Designing a nanobody against a Ner family transcriptional regulator

The target, a Ner family transcriptional regulator from Hyphomicrobiales: MARKRWDRFTIKAEVHRRKSTLTKIATDAKLDPSACRSALIRRHFAGEKALAAFLGLEPADLWPDRYETPSSGTQDSACRTGATSQNVHGRPDMGAAA

The starting nanobody, numbered sequentially along its chain: QVQLQESGGGLVQAGGSLRLSCAASGNTFNIKVMGWYRQAPGKEREFVASISIYGYATYADSVKGRFTISRDNAKNTVYLQMNSLKPEDTAVYYCAVIRLLSPGSGEYNQYWGQGTQVTVSS

Modelled complex:
């Protein structure tokens, strides 16, 4: 069984198989029409969240390098520079690198 | 490594209902997405519905409001309740599963069932 890797091509292929588009996913989530396309190229938390939800996955499943979790202990709210909530940690281009 | 066992297909009159089931066995760790696709003769396989491990469901526009997807995580089983069936719903229905591989790898496998026939007569 061949392993597959989530990248811009496999993500687009799955969106196509579901008869949708990156633009439709973004607008259905009330985002700028380019948000999901931007998420394929660079960090864009809102677009990442919308695209992952459409596929039934989490953003970290699609882009593990963008959501690396620190190995030390539990972070509150699941590590936004790796995870939840505050727009400072996980949204800027690699903000805190975590 | 993942085996999918589908059941519940058959012949039904238009307006009727069927419930499909698909149980996953084998290496079921990290099954994140379970879903259904269908293929009518001479047509491309098309998406019907999917459901995440957290219960978030997505439906094709053509079945929205008539079909309901659900899953039982303890049994690794996905269900498709099909109500108000139409002749256009006639197809082979395939169970599909996305399993994530190693943590942090970004790798996955996609598994397909053998398909179960649904025939809706007018």
């Amino acid at each position: 069984m061949a392993r597959k890797r989530w990248d811009r091509f496999t993500i687009k292929a799955e969106v196509h198989r579901r008869k949708s588009t990156l633009t439709k996913i973004a607008t259905d989530a009330k985002l700028d029409p380019s948000a999901c396309r931007s998420a394929l190229i660079r960090r864009h938390f809102a677009g990442e969240k919308a695209l992952a939800a459409f596929l039934g996955l989490e953003p970290a499943d699609l882009w593990p390098d963008r959501y690396e979790t620190p190995s030390s202990g539990t972070q509150d709210s699941a590590c936004r520079t790796g995870a939840t909530s505050q727009n400072v940690h996980g949204r800027p281009d690699m903000g805190a690198a975590a | 490594q993942v085996q999918l066992q589908e059941s519940g297909g058959g012949l039904v009159q238009a307006g009727g209902s069927l419930r499909l089931s698909c149980a996953a066995s084998g290496n079921t760790f990290n099954i994140k997405v379970m879903g259904w696709y269908r293929q009518a003769p001479g047509k491309e396989r098309e998406f019907v519905a999917s459901i995440s491990i957290y219960g978030y469901a997505t439906y094709a526009d053509s079945v929205k409001g008539r079909f309901t997807i659900s899953r039982d995580n303890a049994k690794n089983t996905v269900y498709l309740q099909m109500n108000s069936l139409k002749p256009e719903d006639t197809a082979v229905y395939y169970c599909a599963v996305i399993r994530l591989l190693s943590p942090g790898s970004g790798e996955y496998n996609q598994y397909w069932g053998q398909g179960t026939q649904v025939t809706v007569s007018s």

All structures and effects on binding here are computed predictions, not measurements.

1. The first design changes the binder's lysine 32 to tyrosine in CDR1 and isoleucine 98 to phenylalanine in CDR3. Lys32 lies against target Leu57 and forms a salt bridge with Asp61, while Ile98 rests on target Trp6. Predicted affinity is far lower, so the starting nanobody remains the running best. No reliable complex emerges. Tyrosine cannot supply the salt bridge and phenylalanine may crowd Trp6, so either could be responsible.

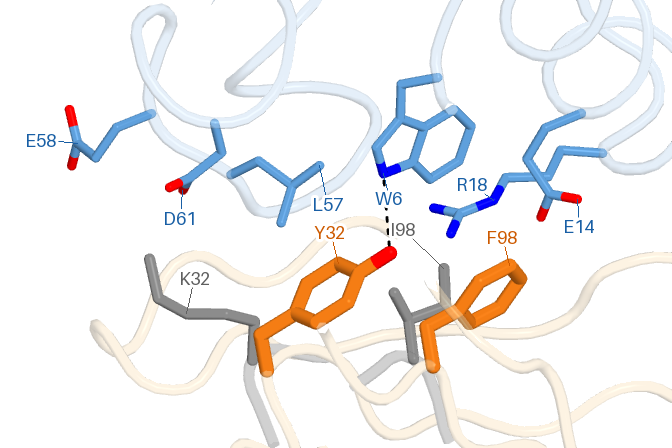
Lysine 32 to tyrosine and isoleucine 98 to phenylalanine near target Trp6, Leu57 and Asp61, with old side chains gray, new ones orange and target residues blue. The close-ups each come from a single predicted structure, whose polar contacts are dashed; some don't hold up in repeat predictions, and the text doesn't count them.

2. Two CDR3 replacements come next: isoleucine 98 to glutamate and glycine 104 to arginine. Ile98 contacts target Trp6, and Gly104 only grazes target Pro64. The design is predicted to bind much worse and is dropped. Its placement is uncertain, but a charge at a hydrophobic contact could be costly, as could losing glycine's flexibility.

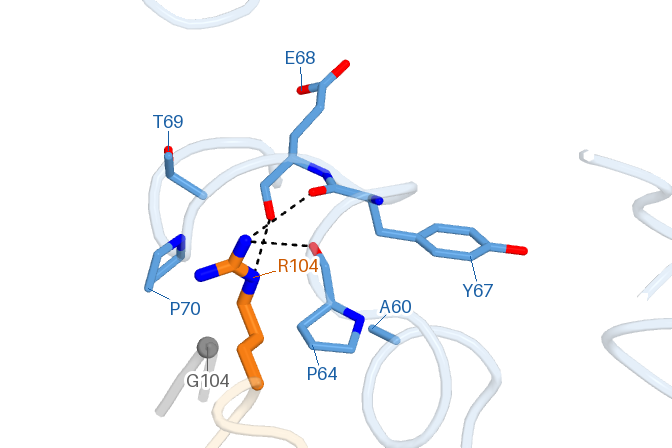
Glycine 104 to arginine near target Ala60 and Pro64.

3. This design changes lysine 32 to arginine, tyrosine 54 to phenylalanine in CDR2, and asparagine 109 to aspartate in CDR3. Lys32 meets target Leu57 and Asp61, Tyr54 leans on target Glu58, and Asn109 hydrogen-bonds to the backbone of target Ala2. The combination is expected to hurt and is not kept. Arg32 and Phe54 preserve the old contacts, but Asp109 loses the hydrogen bond, perhaps because aspartate lacks asparagine's donor group.

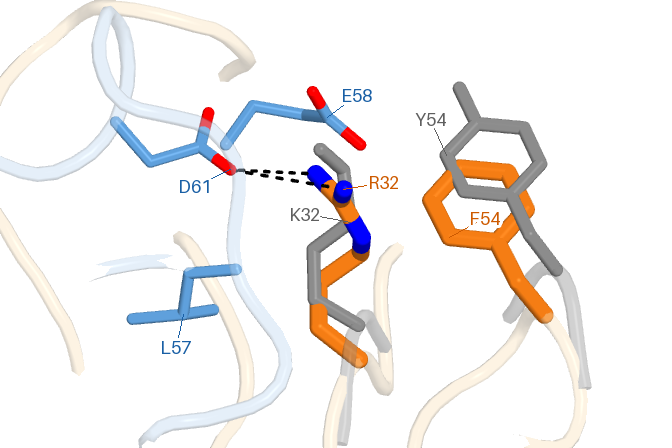
Lysine 32 to arginine and tyrosine 54 to phenylalanine beside target Leu57, Glu58 and Asp61.

4. Here valine 33 goes to isoleucine, tyrosine 56 to leucine and tyrosine 108 to phenylalanine, one in each CDR. Val33 touches target Gly56 and Leu57, and Tyr56 touches target Ala53. Tyr108 lies along target Lys4, Arg5 and Trp6, with a backbone hydrogen bond to Lys4. Predicted affinity is lower, and the running best stands. All these contacts survive, so they do not explain the decline.

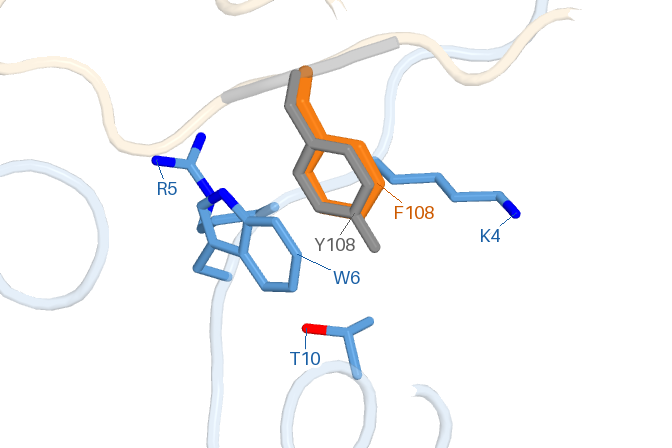
Tyrosine 108 to phenylalanine beside target Lys4, Arg5, Trp6 and Thr10.

5. In CDR3, isoleucine 98 changes to leucine and leucine 101 to alanine. The old residues rest on target Trp6 and Arg3, respectively. Predicted binding is about the same, and neither replacement is adopted. Leu98 still meets Trp6, whereas Ala101 makes no lasting contact. This suggests that a similar aliphatic side chain serves at 98 and that Leu101 contributes little.

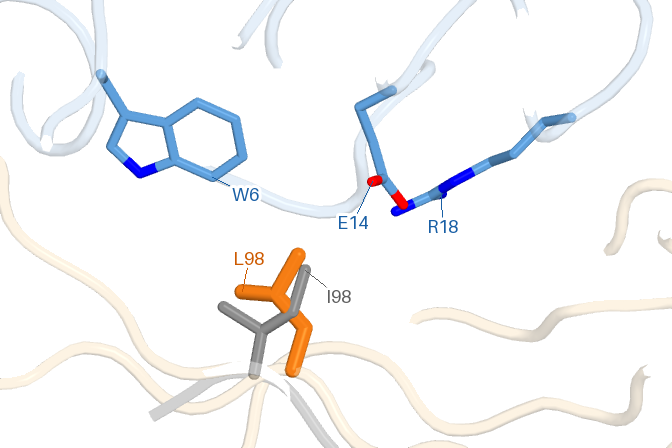
Isoleucine 98 to leucine near target Trp6, Glu14 and Arg18.

6. The replacements are glutamate 107 to tyrosine and glutamine 110 to tyrosine, both in CDR3. Glu107 lies against target Arg3 and Arg5, forming a salt bridge with Arg3, and Gln110 hydrogen-bonds to target Arg17. The pair is predicted to improve binding, making this the running best. Tyr107 spreads over Arg3, Lys4 and Arg5, while Tyr110 lies against target Glu14 and hydrogen-bonds to it. Broad rings against long side chains may outweigh the lost polar contacts, though neither replacement is tested alone.

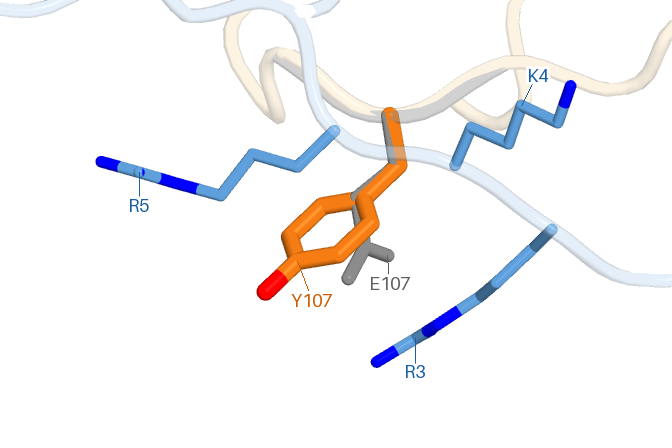
Glutamate 107 to tyrosine beside target Arg3, Lys4 and Arg5.

7. This design changes tyrosine 56 to methionine and isoleucine 98 to histidine, at the contacts with target Ala53 and Trp6, respectively. It is predicted to bind far worse and is set aside. The model finds no dependable arrangement. Histidine's polar ring may suit Trp6 less than an aliphatic group does, but Met56 could share the blame.

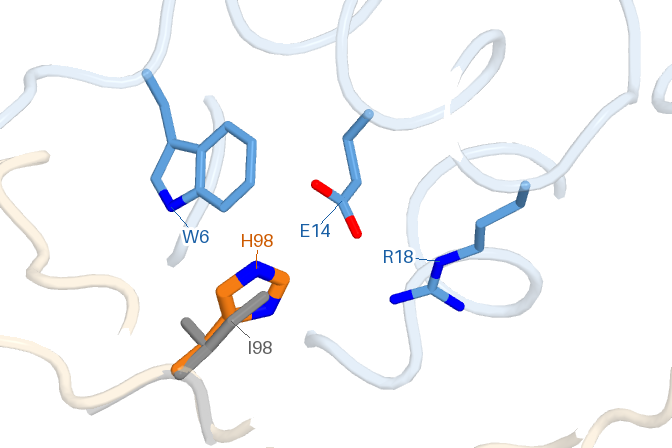
Isoleucine 98 to histidine near target Trp6, Glu14 and Arg18.

8. Within CDR3, leucine 100 goes to methionine, tyrosine 108 to isoleucine and tyrosine 110 to serine. Leu100 touches target Asp61, Tyr108 lines target Lys4 to Trp6, and Tyr110 hydrogen-bonds to target Glu14. Together they are expected to hurt greatly, and design 6 stays the running best. The binding mode is unresolved, plausibly because removing both rings takes away much contact surface.

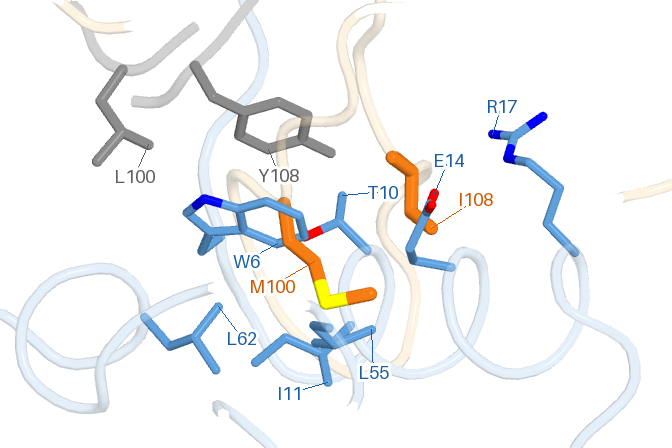
Tyrosine 108 to isoleucine and leucine 100 to methionine, overlaid on the earlier design's pose near target Trp6, Thr10, Glu14 and Leu62.

9. Next come valine 33 to leucine and tyrosine 110 to isoleucine. Val33 sits against target Gly56 and Leu57, and Tyr110 against target Glu14. Predicted affinity falls steeply, so both are discarded. Each new side chain only brushes the target, and binder Tyr56 loses its contact with target Ala53. Isoleucine cannot hydrogen-bond to Glu14, and leucine may fit poorly where valine sat.

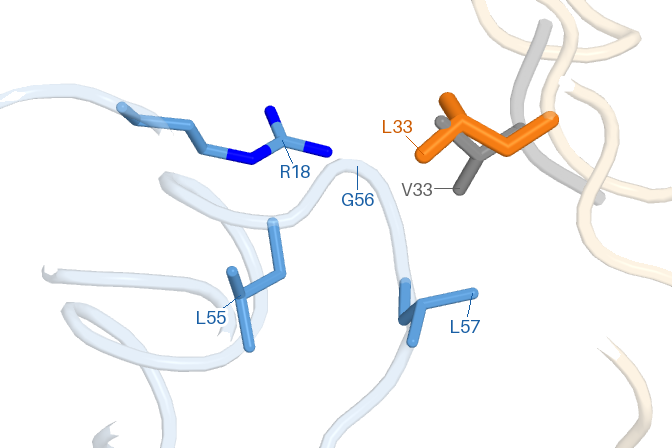
Valine 33 to leucine near target Arg18, Leu55, Gly56 and Leu57.

10. This design changes lysine 32 to arginine and returns tyrosine 107 to glutamate. Lys32 meets target Leu57 and Asp61, while Tyr107 covers target Arg3 to Arg5. The changes are predicted to impair binding and are not carried forward. Arg32 keeps lysine's contacts, but Glu107 offers only a salt bridge with Arg5. The likelier cause is therefore the lost ring, which suggests that coverage matters more here than opposite charge.

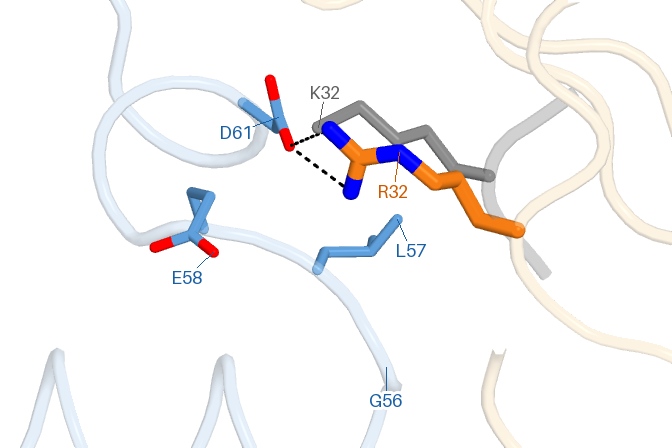
Lysine 32 to arginine beside target Leu57 and Asp61.

11. The replacements are asparagine 109 to tyrosine and tyrosine 110 to arginine. Asn109 by now only skims target Met1, Ala2 and Arg3, and Tyr110 hydrogen-bonds to target Glu14. Predicted affinity is higher, and this becomes the running best. Tyr109 settles onto Met1 to Arg3. Arg110 forms a salt bridge with Glu14 and leans on target Arg17, though it sits near the like charges of Arg17 and Arg18. Binder Ser50, Tyr54 and Leu101 lose their holds on target Arg18, Glu58 and Arg3, respectively. The added ring, the salt bridge or both presumably outweigh these costs.

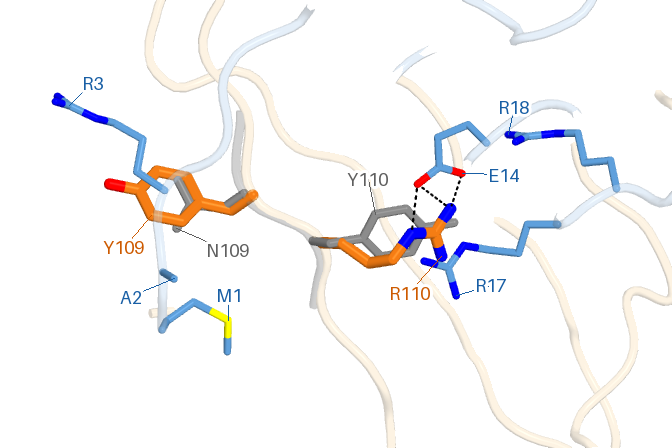
Tyrosine 110 to arginine and asparagine 109 to tyrosine near target Met1 to Arg3, Glu14, Arg17 and Arg18.

12. Here glycine 104 goes to phenylalanine and tyrosine 108 to arginine. Gly104 lightly touches target Ala60 and Pro64, while Tyr108 contacts target Lys4 to Trp6 and now Thr10. The design is predicted to bind much worse and is dropped. No trustworthy structure results. Arginine may be repelled by Lys4 and Arg5, and phenylalanine may restrict the loop.

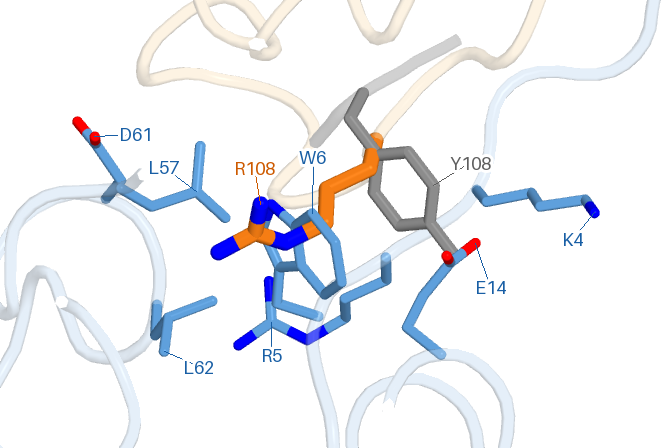
Tyrosine 108 to arginine, overlaid on the earlier design's pose near target Lys4, Arg5 and Trp6.

13. This design changes tyrosine 54 to arginine and tyrosine 108 to threonine. Tyr54 scarcely reaches target Glu58, whereas Tyr108 lies along target Lys4 to Trp6 and Thr10. A large drop in affinity is predicted, leaving design 11 as the running best. The complex cannot be placed with confidence. Since Tyr54 touches so little, the missing ring at 108 is the stronger suspect.

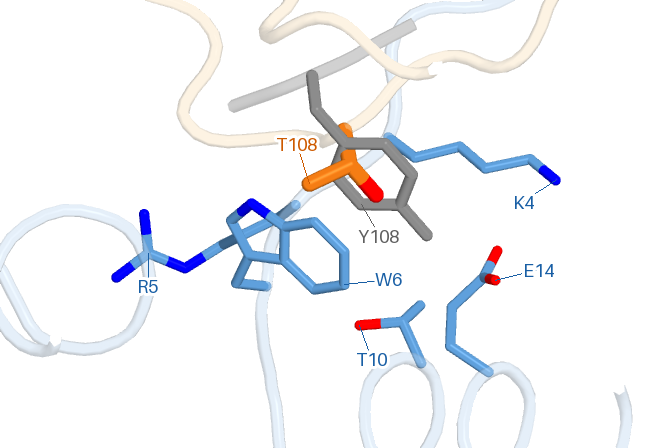
Tyrosine 108 to threonine, overlaid on the earlier design's pose near target Lys4, Arg5, Trp6 and Thr10.

14. Now lysine 32 goes to tyrosine, serine 50 to tyrosine in CDR2, and tyrosine 111 to asparagine in CDR3. Lys32 meets target Leu57 and Asp61, Ser50 grazes target Arg18, and Tyr111 rests on target Met1. The set is expected to hurt badly and is not kept. As in design 1, which also carries Tyr32, no clear binding mode appears. Crowding at 50 or lost contact with Met1 could also contribute.

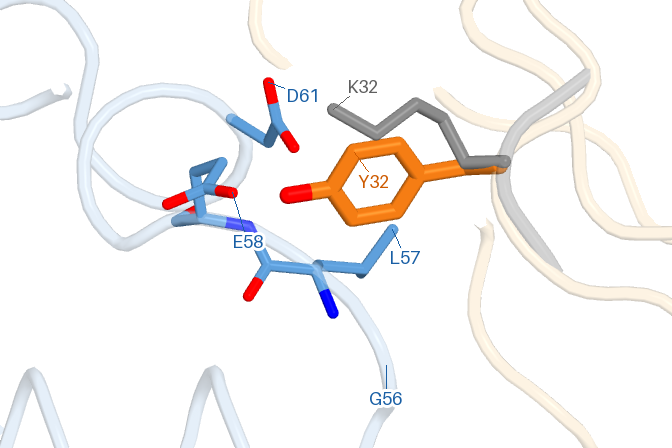
Lysine 32 to tyrosine, overlaid on the earlier design's pose near target Leu57 and Asp61.

15. The replacements are phenylalanine 29 to serine in CDR1, lysine 32 to arginine and arginine 110 to tyrosine. Phe29 has no stable target contact, Lys32 meets target Leu57 and Asp61, and Arg110 pairs with target Glu14 near Arg17 and Arg18. The design is predicted to bind better and becomes the running best. Ser29 also lacks steady contact, and Arg32 keeps Leu57 without the salt bridge, while binder Gly104 gains a backbone hydrogen bond to Asp61. Tyr110 hydrogen-bonds to Glu14 and lies against both Glu14 and Arg17. Relief of charge repulsion is a plausible reason, which would point to Tyr109 as the source of design 11's gain.

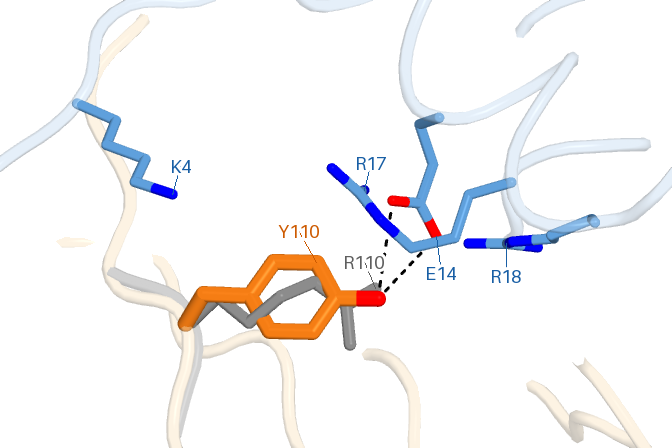
Arginine 110 to tyrosine near target Glu14, Arg17 and Arg18.

16. This design changes tyrosine 54 to histidine and tyrosine 110 to lysine. Tyr54 now hydrogen-bonds to target Glu58, and Tyr110 spans target Glu14 and Arg17. Predicted affinity is much lower, and the running best holds. His54 keeps its hydrogen bond. Lys110 forms a salt bridge with Glu14 but brings positive charge near Arg17, as does binder Arg45. Gly104 loses its bond to target Asp61, while binder Glu44 and Trp112 gain contacts with target Lys19 and Arg17, respectively. Repulsion may contribute, although design 11 accommodates arginine at 110, so charge alone is an incomplete explanation.

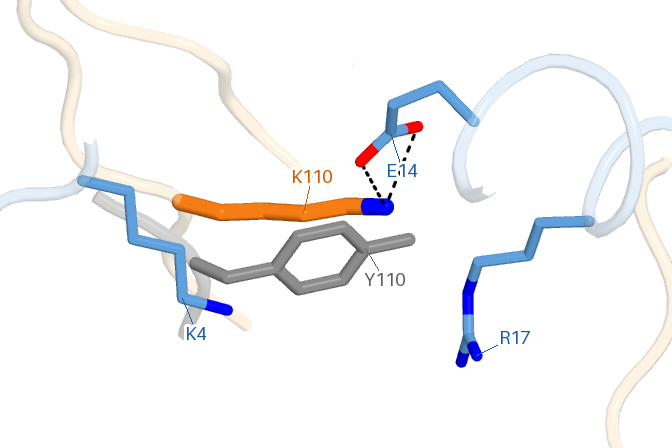
Tyrosine 110 to lysine near target Lys4, Glu14 and Arg17.

17. Here valine 33 goes to aspartate and serine 50 to arginine. Val33 rests on target Gly56, and Ser50 just reaches target Arg18. The pair is predicted to impair binding severely and is discarded. Without a reliable structure the cause is uncertain, but Asp33 puts a charge at a nonpolar contact and Arg50 may repel Arg18.

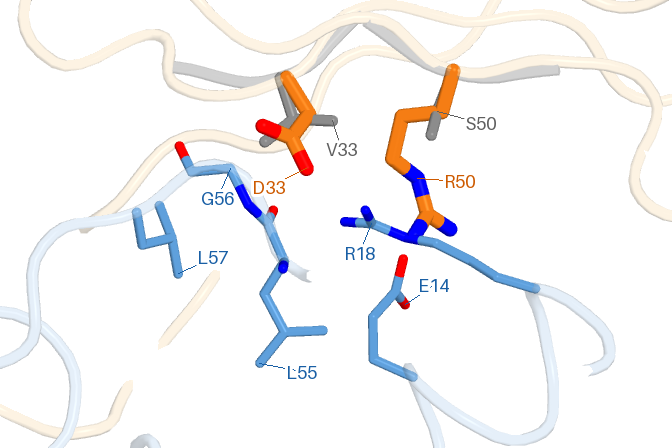
Valine 33 to aspartate and serine 50 to arginine, overlaid on the earlier design's pose near target Arg18, Gly56 and Leu57.

Design 15 is the best overall, with a confidently modelled interface and predicted affinity far above the start. It carries phenylalanine 29 to serine, lysine 32 to arginine, and tyrosines at 107, 109 and 110.

Its sequence is: QVQLQESGGGLVQAGGSLRLSCAASGNTSNIRVMGWYRQAPGKEREFVASISIYGYATYADSVKGRFTISRDNAKNTVYLQMNSLKPEDTAVYYCAVIRLLSPGSGYYYYYWGQGTQVTVSS

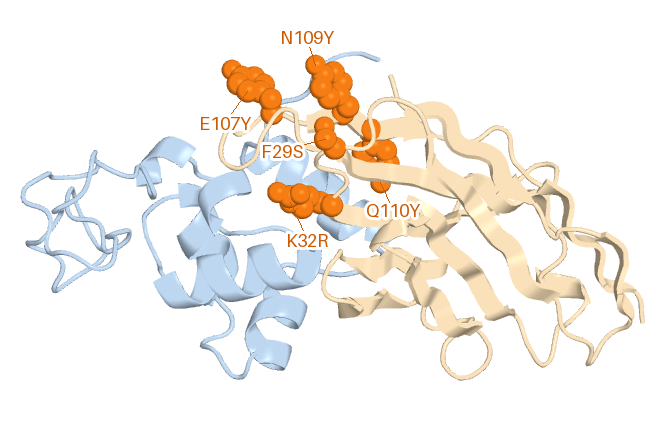
The final complex, with the target pale blue, the binder pale orange and side chains that differ from the start as orange spheres.

The predictions favor a tyrosine-rich CDR3. Binder Tyr107, Tyr108, Tyr109 and Tyr111 cover target Met1 to Trp6, anchored by backbone hydrogen bonds from Gly106 and Tyr108. At 110 they favor tyrosine, which can hydrogen-bond to target Glu14 while lying against Arg17. They also favor isoleucine or leucine at 98 against target Trp6, valine at 33 against Gly56, and lysine or arginine at 32 along Leu57. Binder Tyr54, Tyr56 and Thr58 meet target Glu58, Ala53 and Phe54, while framework Tyr37, Glu46 and Phe47 meet target Arg17, Lys19 and Arg18.

Because every design combines replacements, the warnings are tentative. The predictions argue against removing the rings at 107 and 108, putting charged or aromatic groups at 98, placing tyrosine at 32, and enlarging Ser50 or Gly104. Serine, isoleucine and lysine at 110 also fare poorly. Overall, they favor broad aromatic contact with this target's charged side chains over simply supplying the opposite charge.